# Side-chain swaps in a nanobody against a molybdopterin synthase sulfur carrier subunit

The target, a molybdopterin synthase sulfur carrier subunit from Planctomycetales: MNVEVKLFAVAKQLSGTESISVELPADATVEELREAISEQHAELRDITARAMIAINAEYVNNKASVPADSEIALIPPVSGG

The starting nanobody (VHH): DVQLVESGGGVVQPGGSLRLSCVASGYVEGILEIGWYRQAPGKEREKVAHILRYGLTNYADSAKGRFTISRDESKNTVYLQMNSLRPEDTAAYYCRAIDYNEGLEYWGQGTLVTVSS

The two are predicted to dock like this:
């Protein structure tokens, strides 16, 4: 399946676009989504490892499933610290 | 520590509007989610809406189409615009902030909304 991932801040700057298309197997997990982003959009590899994933405006962990028609966002880490 | 202060509650007639404000202060840098919850007498507290960093929003079914959550980052303030109010919207409304890095949640004191003729 193909999903659209919205990008913000440094991720948007690195990619040069507001969103990316990512190909996933059905029933993919968020962990598998991170791997697919890293493989299909290598410029985002480092930020994807540190970012939070939101699905339908809910933060999710790596074990959550990615629904086929979901709104997905890659939320860069908070700076500082 | 984070402190949340709600304001904007009051008494309105059915069909009326109110805008609630939640001002956050203190160590707000780690706050990734702010939301509005409500509790009517004799009921459990329930989510109304929340807003994530970068403006992503989520609404309870009871709020969709009538309420709008928004954020002014420059004022560390989250708003809940409530339109087409109904008697069943009568409740104390609470602001909640979540620091996902520390696993901490913060609540305001609440602001009372009464919708009656």
């Amino acid at each position: 399946m193909n999903v659209e991932v919205k990008l913000f801040a440094v991720a948007k700057q690195l990619s040069g676009t507001e969103s990316i298309s990512v190909e996933l197997p059905a029933d993919a997990t968020v962990e598998e989504l991170r791997e697919a982003i890293s493989e299909q959009h290598a410029e985002l590899r480092d930020i994807t490892a540190r970012a939070m994933i939101a699905i339908n405006a809910e933060y999710v962990n790596n074990k959550a499933s990615v629904p086929a028609d979901s709104e997905i966002a890659l939320i860069p880490p908070v700076s500082g610290g | 520590d984070v402190q949340l202060v709600e304001s904007g509650g009051g008494v309105v007639q059915p069909g009326g509007s109110l805008r609630l404000s939640c001002v956050a202060s203190g160590y707000v840098e780690g706050i990734l989610e702010i939301g509005w919850y409500r509790q009517a007498p004799g009921k459990e507290r329930e989510k109304v809406a929340h807003i994530l960093r970068y403006g992503l929003t989520n609404y309870a079914d009871s709020a969709k189409g009538r309420f709008t959550i928004s954020r002014d980052e420059s004022k560390n303030t989250v708003y809940l615009q409530m339109n087409s109010l109904r008697p069943e919207d009568t409740a104390a409304y609470y602001c909640r902030a979540i620091d996902y890095n520390e696993g901490l949640e913060y609540w305001g004191q609440g602001t009372l909304v009464t919708v009656s003729s």

Numbering runs sequentially along each chain and follows no antibody scheme. Every structure and outcome here is a prediction, with no measured affinity behind it.

The target site combines a hydrophobic patch (Phe8, Ala9, Ile75, Pro76 and Val78) with Met52 and a loop running from Asn56 to Asn61. The nanobody's CDR2 covers much of it: Tyr54, Leu56 and Arg53 meet the patch, Leu52 rests on the loop, and His50 and Asn58 hydrogen-bond to the loop's backbone. Leu32 in CDR1 and Tyr100 in CDR3 lie against target Met52 and Tyr59, while framework Lys47 forms a salt bridge with target Glu58.

Each round makes one or more swaps in the incumbent, the best design so far, and is judged against it.

## Round 1: V28T, E29D and R53P

With V28T and E29D in CDR1 and R53P in CDR2, the modelled interaction stays about as strong. Binder position 28 has no lasting contact either way, and Asp29 loses the faint touch Glu29 made with target Val78. Pro53 keeps arginine's contact with Val78 and adds target Ile75, which binder Leu56 now also reaches. The extra nonpolar contact brings no net benefit in this combination, so the starting design remains the incumbent.

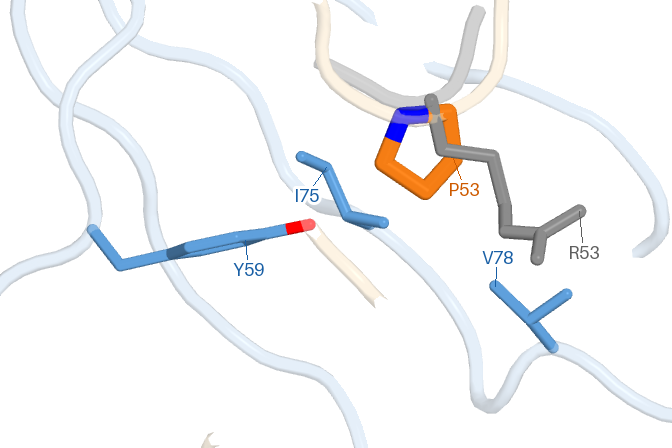
R53P beside target Tyr59, Ile75 and Val78, with the old side chain in gray, the new one in orange and target residues in blue. Here and below, any dashes link polar atoms that lie close in one sampled model; the text goes by what most predictions agree on, which may be fewer bonds.

## Round 2: E29N, T57W and N58R

Combining E29N, T57W and N58R weakens the modelled interaction. Binder Asn29 only grazes the target, and the bulky Trp57 makes little more of target Ala57 than threonine did. Arg58 keeps the hydrogen bond to the backbone of target Asn56 and forms a salt bridge with target Glu58, but binder Lys47 loses its own bridge to that glutamate. No single swap can be blamed, and all are dropped.

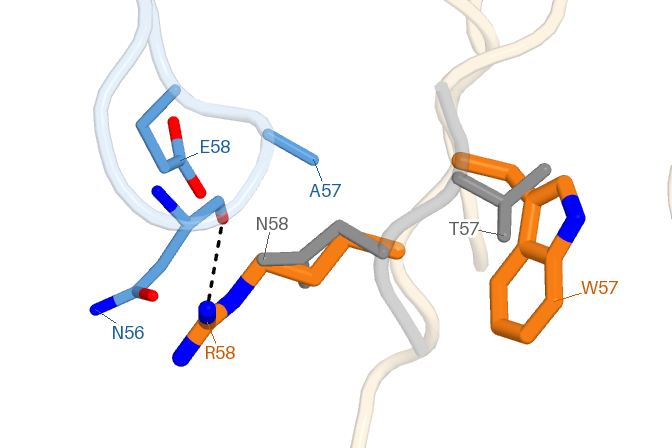
N58R and T57W with target Asn56, Ala57 and Glu58.

## Round 3: L52R

L52R, in CDR2, makes the modelled interaction much weaker. Leucine sat against target Ala57 and Tyr59, whereas the arginine variant cannot be placed reliably on the target. A long, charged side chain probably fits poorly in this nonpolar spot. Leu52 stays.

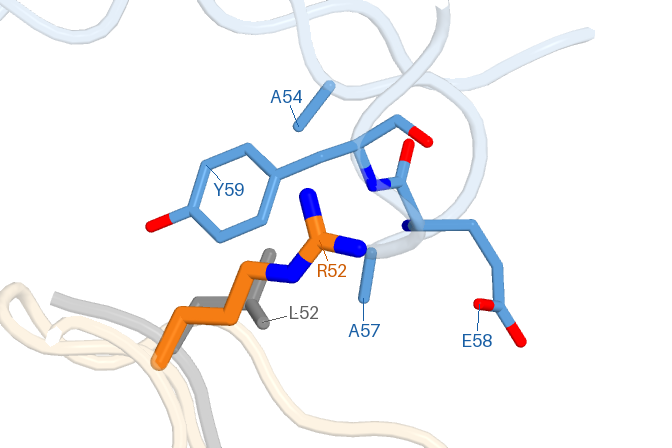
L52R near target Ala54, Ala57, Glu58 and Tyr59, with the variant laid onto the earlier design's pose.

## Round 4: N58K

The modelled interaction gets stronger with N58K. Asparagine hydrogen-bonded to the backbone of target Asn56; lysine instead lies along target Glu58 and takes over the salt bridge from binder Lys47. Binder Arg53 also gains a backbone hydrogen bond to target Tyr59.

A positive charge plausibly suits this spot, yet arginine made the same bridge in round 2 and that design fared worse. Its companion swaps or arginine's different shape could be the reason. The Lys58 design becomes the incumbent.

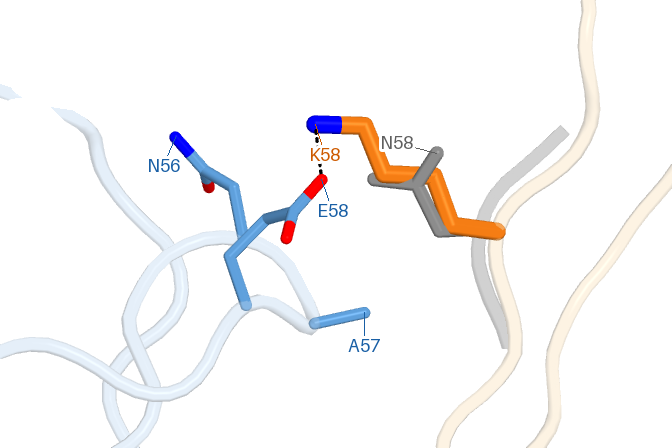
N58K with target Asn56, Ala57 and Glu58.

## Round 5: E29Q, E33D and Y54H

E29Q and E33D in CDR1, together with Y54H in CDR2, leave the modelled interaction far weaker. No dependable binding arrangement emerges. The binder's glutamates had only brushed the target, while its Tyr54 covered target Phe8, Ala9, Ile75 and Pro76. That makes the smaller, more polar histidine a natural suspect, though this round cannot separate the swaps. None is kept.

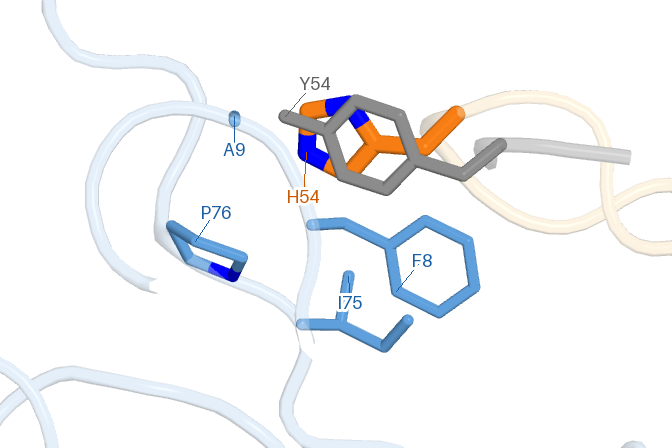
Y54H with target Phe8, Ala9, Ile75 and Pro76.

## Round 6: E29N

On its own, E29N leaves the modelled interaction essentially unchanged. Binder Glu29 skimmed target Val78 and Gly81, and asparagine skims only Val78. The charge at this edge position seems to matter little, which suggests that round 2's loss came from its CDR2 swaps. The incumbent keeps Glu29.

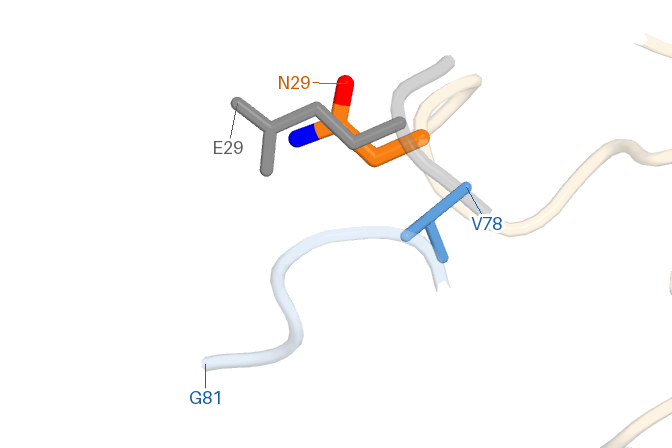
E29N near target Val78 and Gly81.

## Round 7: I31L

I31L makes no appreciable difference to the modelled interaction. Neither side chain holds a contact with the target from this CDR1 position, and the two are alike in size and hydrophobicity. Ile31 is retained.

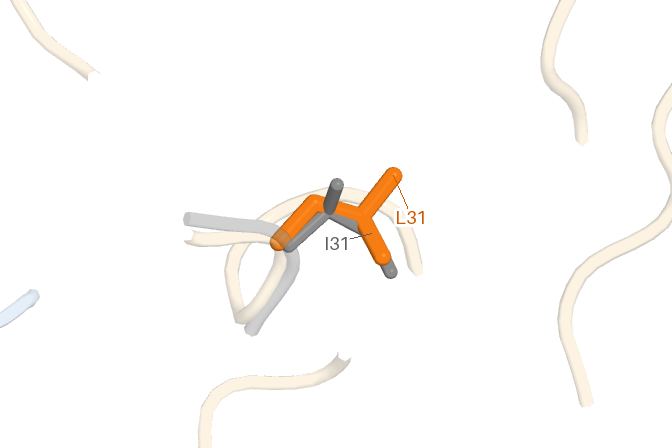
I31L, with no target residue close enough to be drawn.

## Round 8: E33D

With E33D alone, the modelled interaction gets weaker. Both glutamate and aspartate make only a glancing contact with target Tyr59, so the contacts do not explain the loss. The shorter side chain may affect how CDR1 sits. This swap could have contributed to round 5's result, and Glu33 stays.

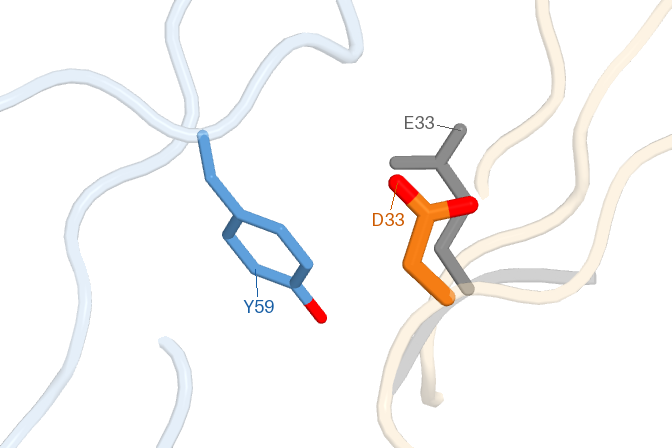
E33D beside target Tyr59.

## Round 9: Y54M

Y54M weakens the modelled interaction. Methionine still reaches target Phe8 and Ile75 but gives up tyrosine's contacts with Ala9 and Pro76. A new hydrogen bond from binder Arg53 to the backbone of target Pro76 does not make up the difference. A broad aromatic ring appears to cover this patch better than a slender, flexible chain, and the incumbent keeps Tyr54.

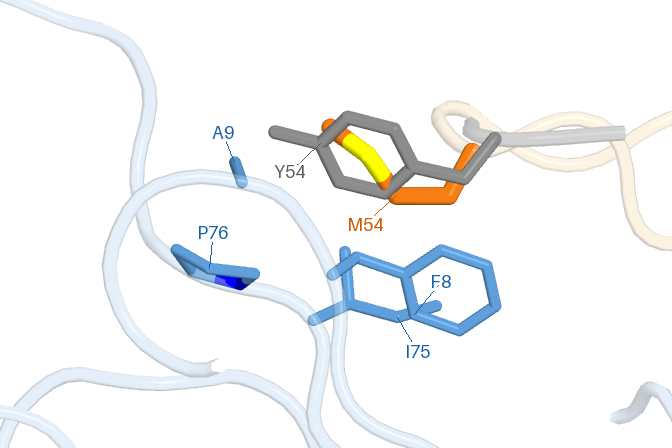
Y54M with target Phe8, Ala9, Ile75 and Pro76.

## Round 10: L52V

After L52V, the modelled interaction is much weaker. Valine meets target Ala57 and Tyr59 just as leucine does, so the contact partners give no explanation. Being shorter and branched nearer the backbone, it may fill the space less well. Taken with L52R, this suggests that the position needs leucine's shape as well as its nonpolar character. The swap is discarded.

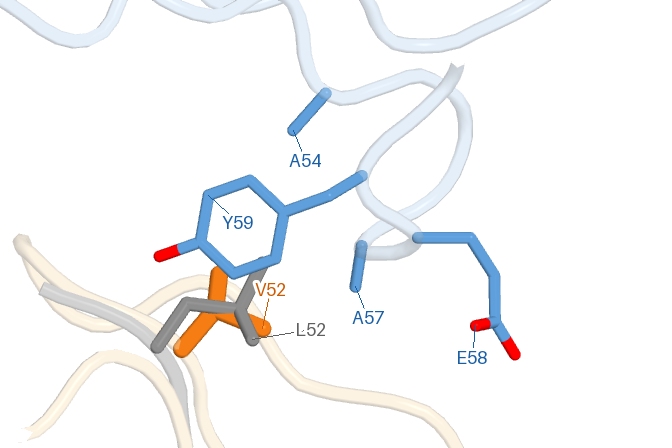
L52V with target Ala54, Ala57, Glu58 and Tyr59.

## Round 11: L32N

L32N, in CDR1, strengthens the modelled interaction. Like leucine, asparagine lies against target Met52 and Tyr59 and keeps a backbone hydrogen bond to Tyr59. The visible change is elsewhere: binder Tyr54 gains a hydrogen bond to the backbone of target Pro76. A small shift in how the nanobody sits could account for this, but the local contacts do not show why the polar residue is preferred. Asn32 joins Lys58 in the new incumbent.

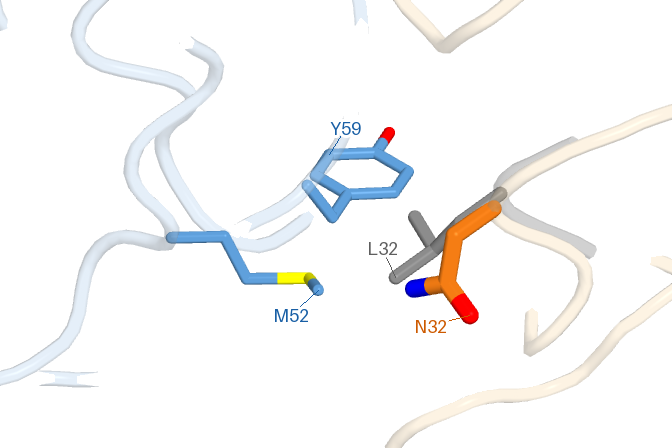
L32N with target Met52 and Tyr59.

## Round 12: E102G

The modelled interaction holds roughly level with E102G. This CDR3 position makes no persistent contact with the target before or after, which probably explains why losing a whole charged side chain matters so little. The incumbent stands.

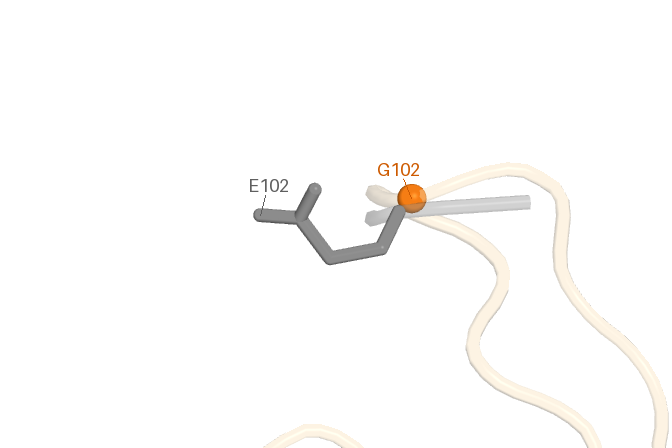
E102G, with no target residue near enough to be drawn.

## Round 13: R53L, L56I and T57A

R53L, L56I and T57A, all in CDR2, give a stronger modelled interaction. Leu53 preserves arginine's contacts with target Ile75 and Val78 and its backbone hydrogen bond to Tyr59, without the charge. Ile56 settles against target Phe8, Ala57 and Ile75, which the incumbent's Leu56 only brushed. Binder position 57 remains marginal. Elsewhere, binder Lys58 gains contact with target Ala57, and binder Tyr100 hydrogen-bonds to the backbone of target Asn61.

Better nonpolar coverage is a plausible cause, but the credit belongs to the set. All these swaps pass into the new incumbent.

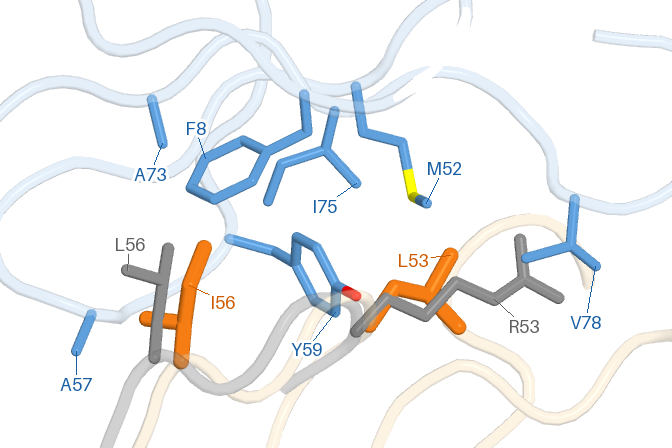
R53L and L56I among target Phe8, Met52, Ala57, Tyr59, Ala73, Ile75 and Val78.

## Round 14: L53R, A57T and N101G

When L53R and A57T restore the earlier CDR2 residues and N101G trims CDR3, the modelled interaction gets weaker. Arg53 holds on to target Tyr59 and Val78 but loses Ile75, and Thr57 stays peripheral. Gly101 gives up asparagine's light touch on target Met52, and binder Tyr100 loses its bond to target Asn61. The result fits a preference for leucine at binder position 53, although the other swaps cloud that reading. The incumbent is unchanged.

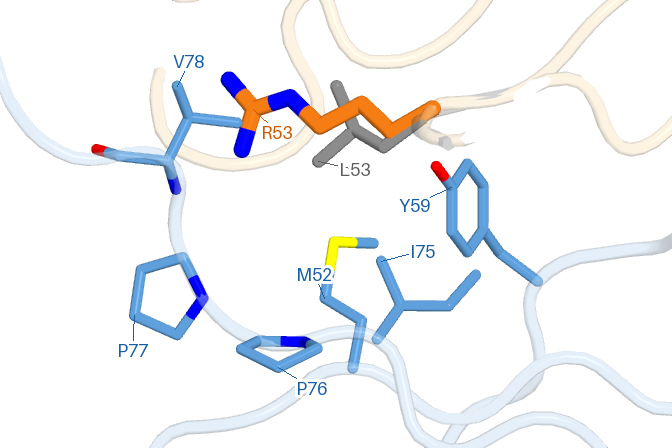
L53R with target Met52, Tyr59, Ile75, Pro76, Pro77 and Val78.

## Round 15: N101L

N101L leaves the modelled interaction about where it was. Leucine turns asparagine's faint contact with target Met52 into a firmer one, a reasonable pairing of nonpolar side chains. An added contact evidently need not improve the whole design, and Asn101 stays.

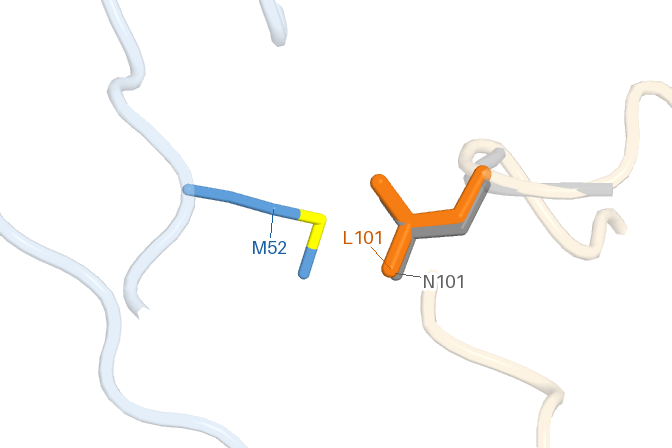
N101L beside target Met52.

## Round 16: Y54E

With Y54E, the modelled interaction becomes far weaker. Tyrosine spanned the hydrophobic patch and hydrogen-bonded to the backbone of target Pro76, while glutamate merely grazes target Phe8. Its neighbors shift too: binder Leu52 reaches target Ile75, Leu53 moves to Phe8 and loses Val78 and its bond to Tyr59, and Lys58 loses contact with target Ala57. Burying a carboxylate against nonpolar residues is costly, which likely drives the rearrangement. The swap is rejected.

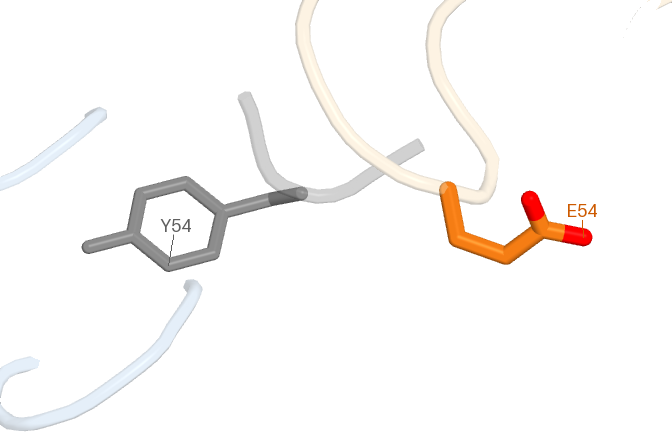
Y54E, with the old binder laid onto the new pose and no target residue close enough to be drawn.

## The resulting design

The best design overall comes from round 13 and carries L32N, R53L, L56I, T57A and N58K. Its modelled interaction is far stronger than the starting nanobody's, and its interface is predicted with confidence.

Its sequence: DVQLVESGGGVVQPGGSLRLSCVASGYVEGINEIGWYRQAPGKEREKVAHILLYGIAKYADSAKGRFTISRDESKNTVYLQMNSLRPEDTAAYYCRAIDYNEGLEYWGQGTLVTVSS

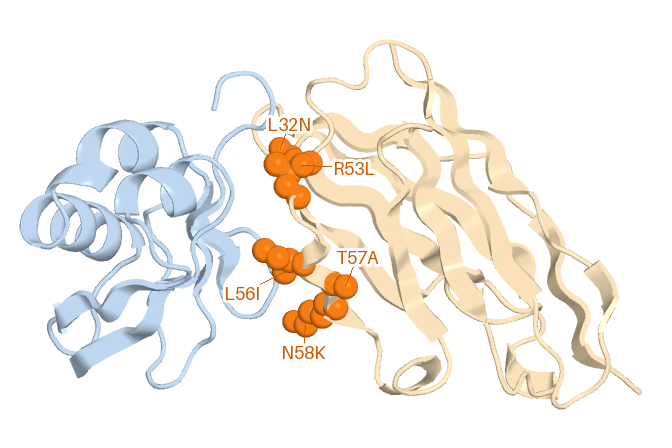
The whole final complex, with the target in pale blue, the binder in pale orange and the side chains that differ from the start as orange spheres.

## What this target wants from a binder

The predictions favor a largely nonpolar CDR2. Binder Tyr54 supplies a broad ring for target Phe8, Ala9, Ile75 and Pro76, along with a hydrogen bond to the Pro76 backbone. Leu52 fits against target Ala57 and Tyr59. Leu53 and Ile56 extend the coverage of the patch, though their benefit appears only as a set with binder Ala57.

Around this core, the models favor lysine at binder position 58, paired with target Glu58 and, in the final design, also bonded to the Asn56 backbone. Binder Asn32 and Tyr100 lie against target Met52 and Tyr59, and they join His50 and Leu53 in hydrogen-bonding to the target loop.

The predictions argue against arginine or valine at binder position 52, methionine or glutamate at 54, and shortening Glu33 to aspartate. Single swaps at binder positions 29, 31, 101 and 102 offer little predicted gain, so the most promising design keeps its close CDR2 fit and the polar contacts around it.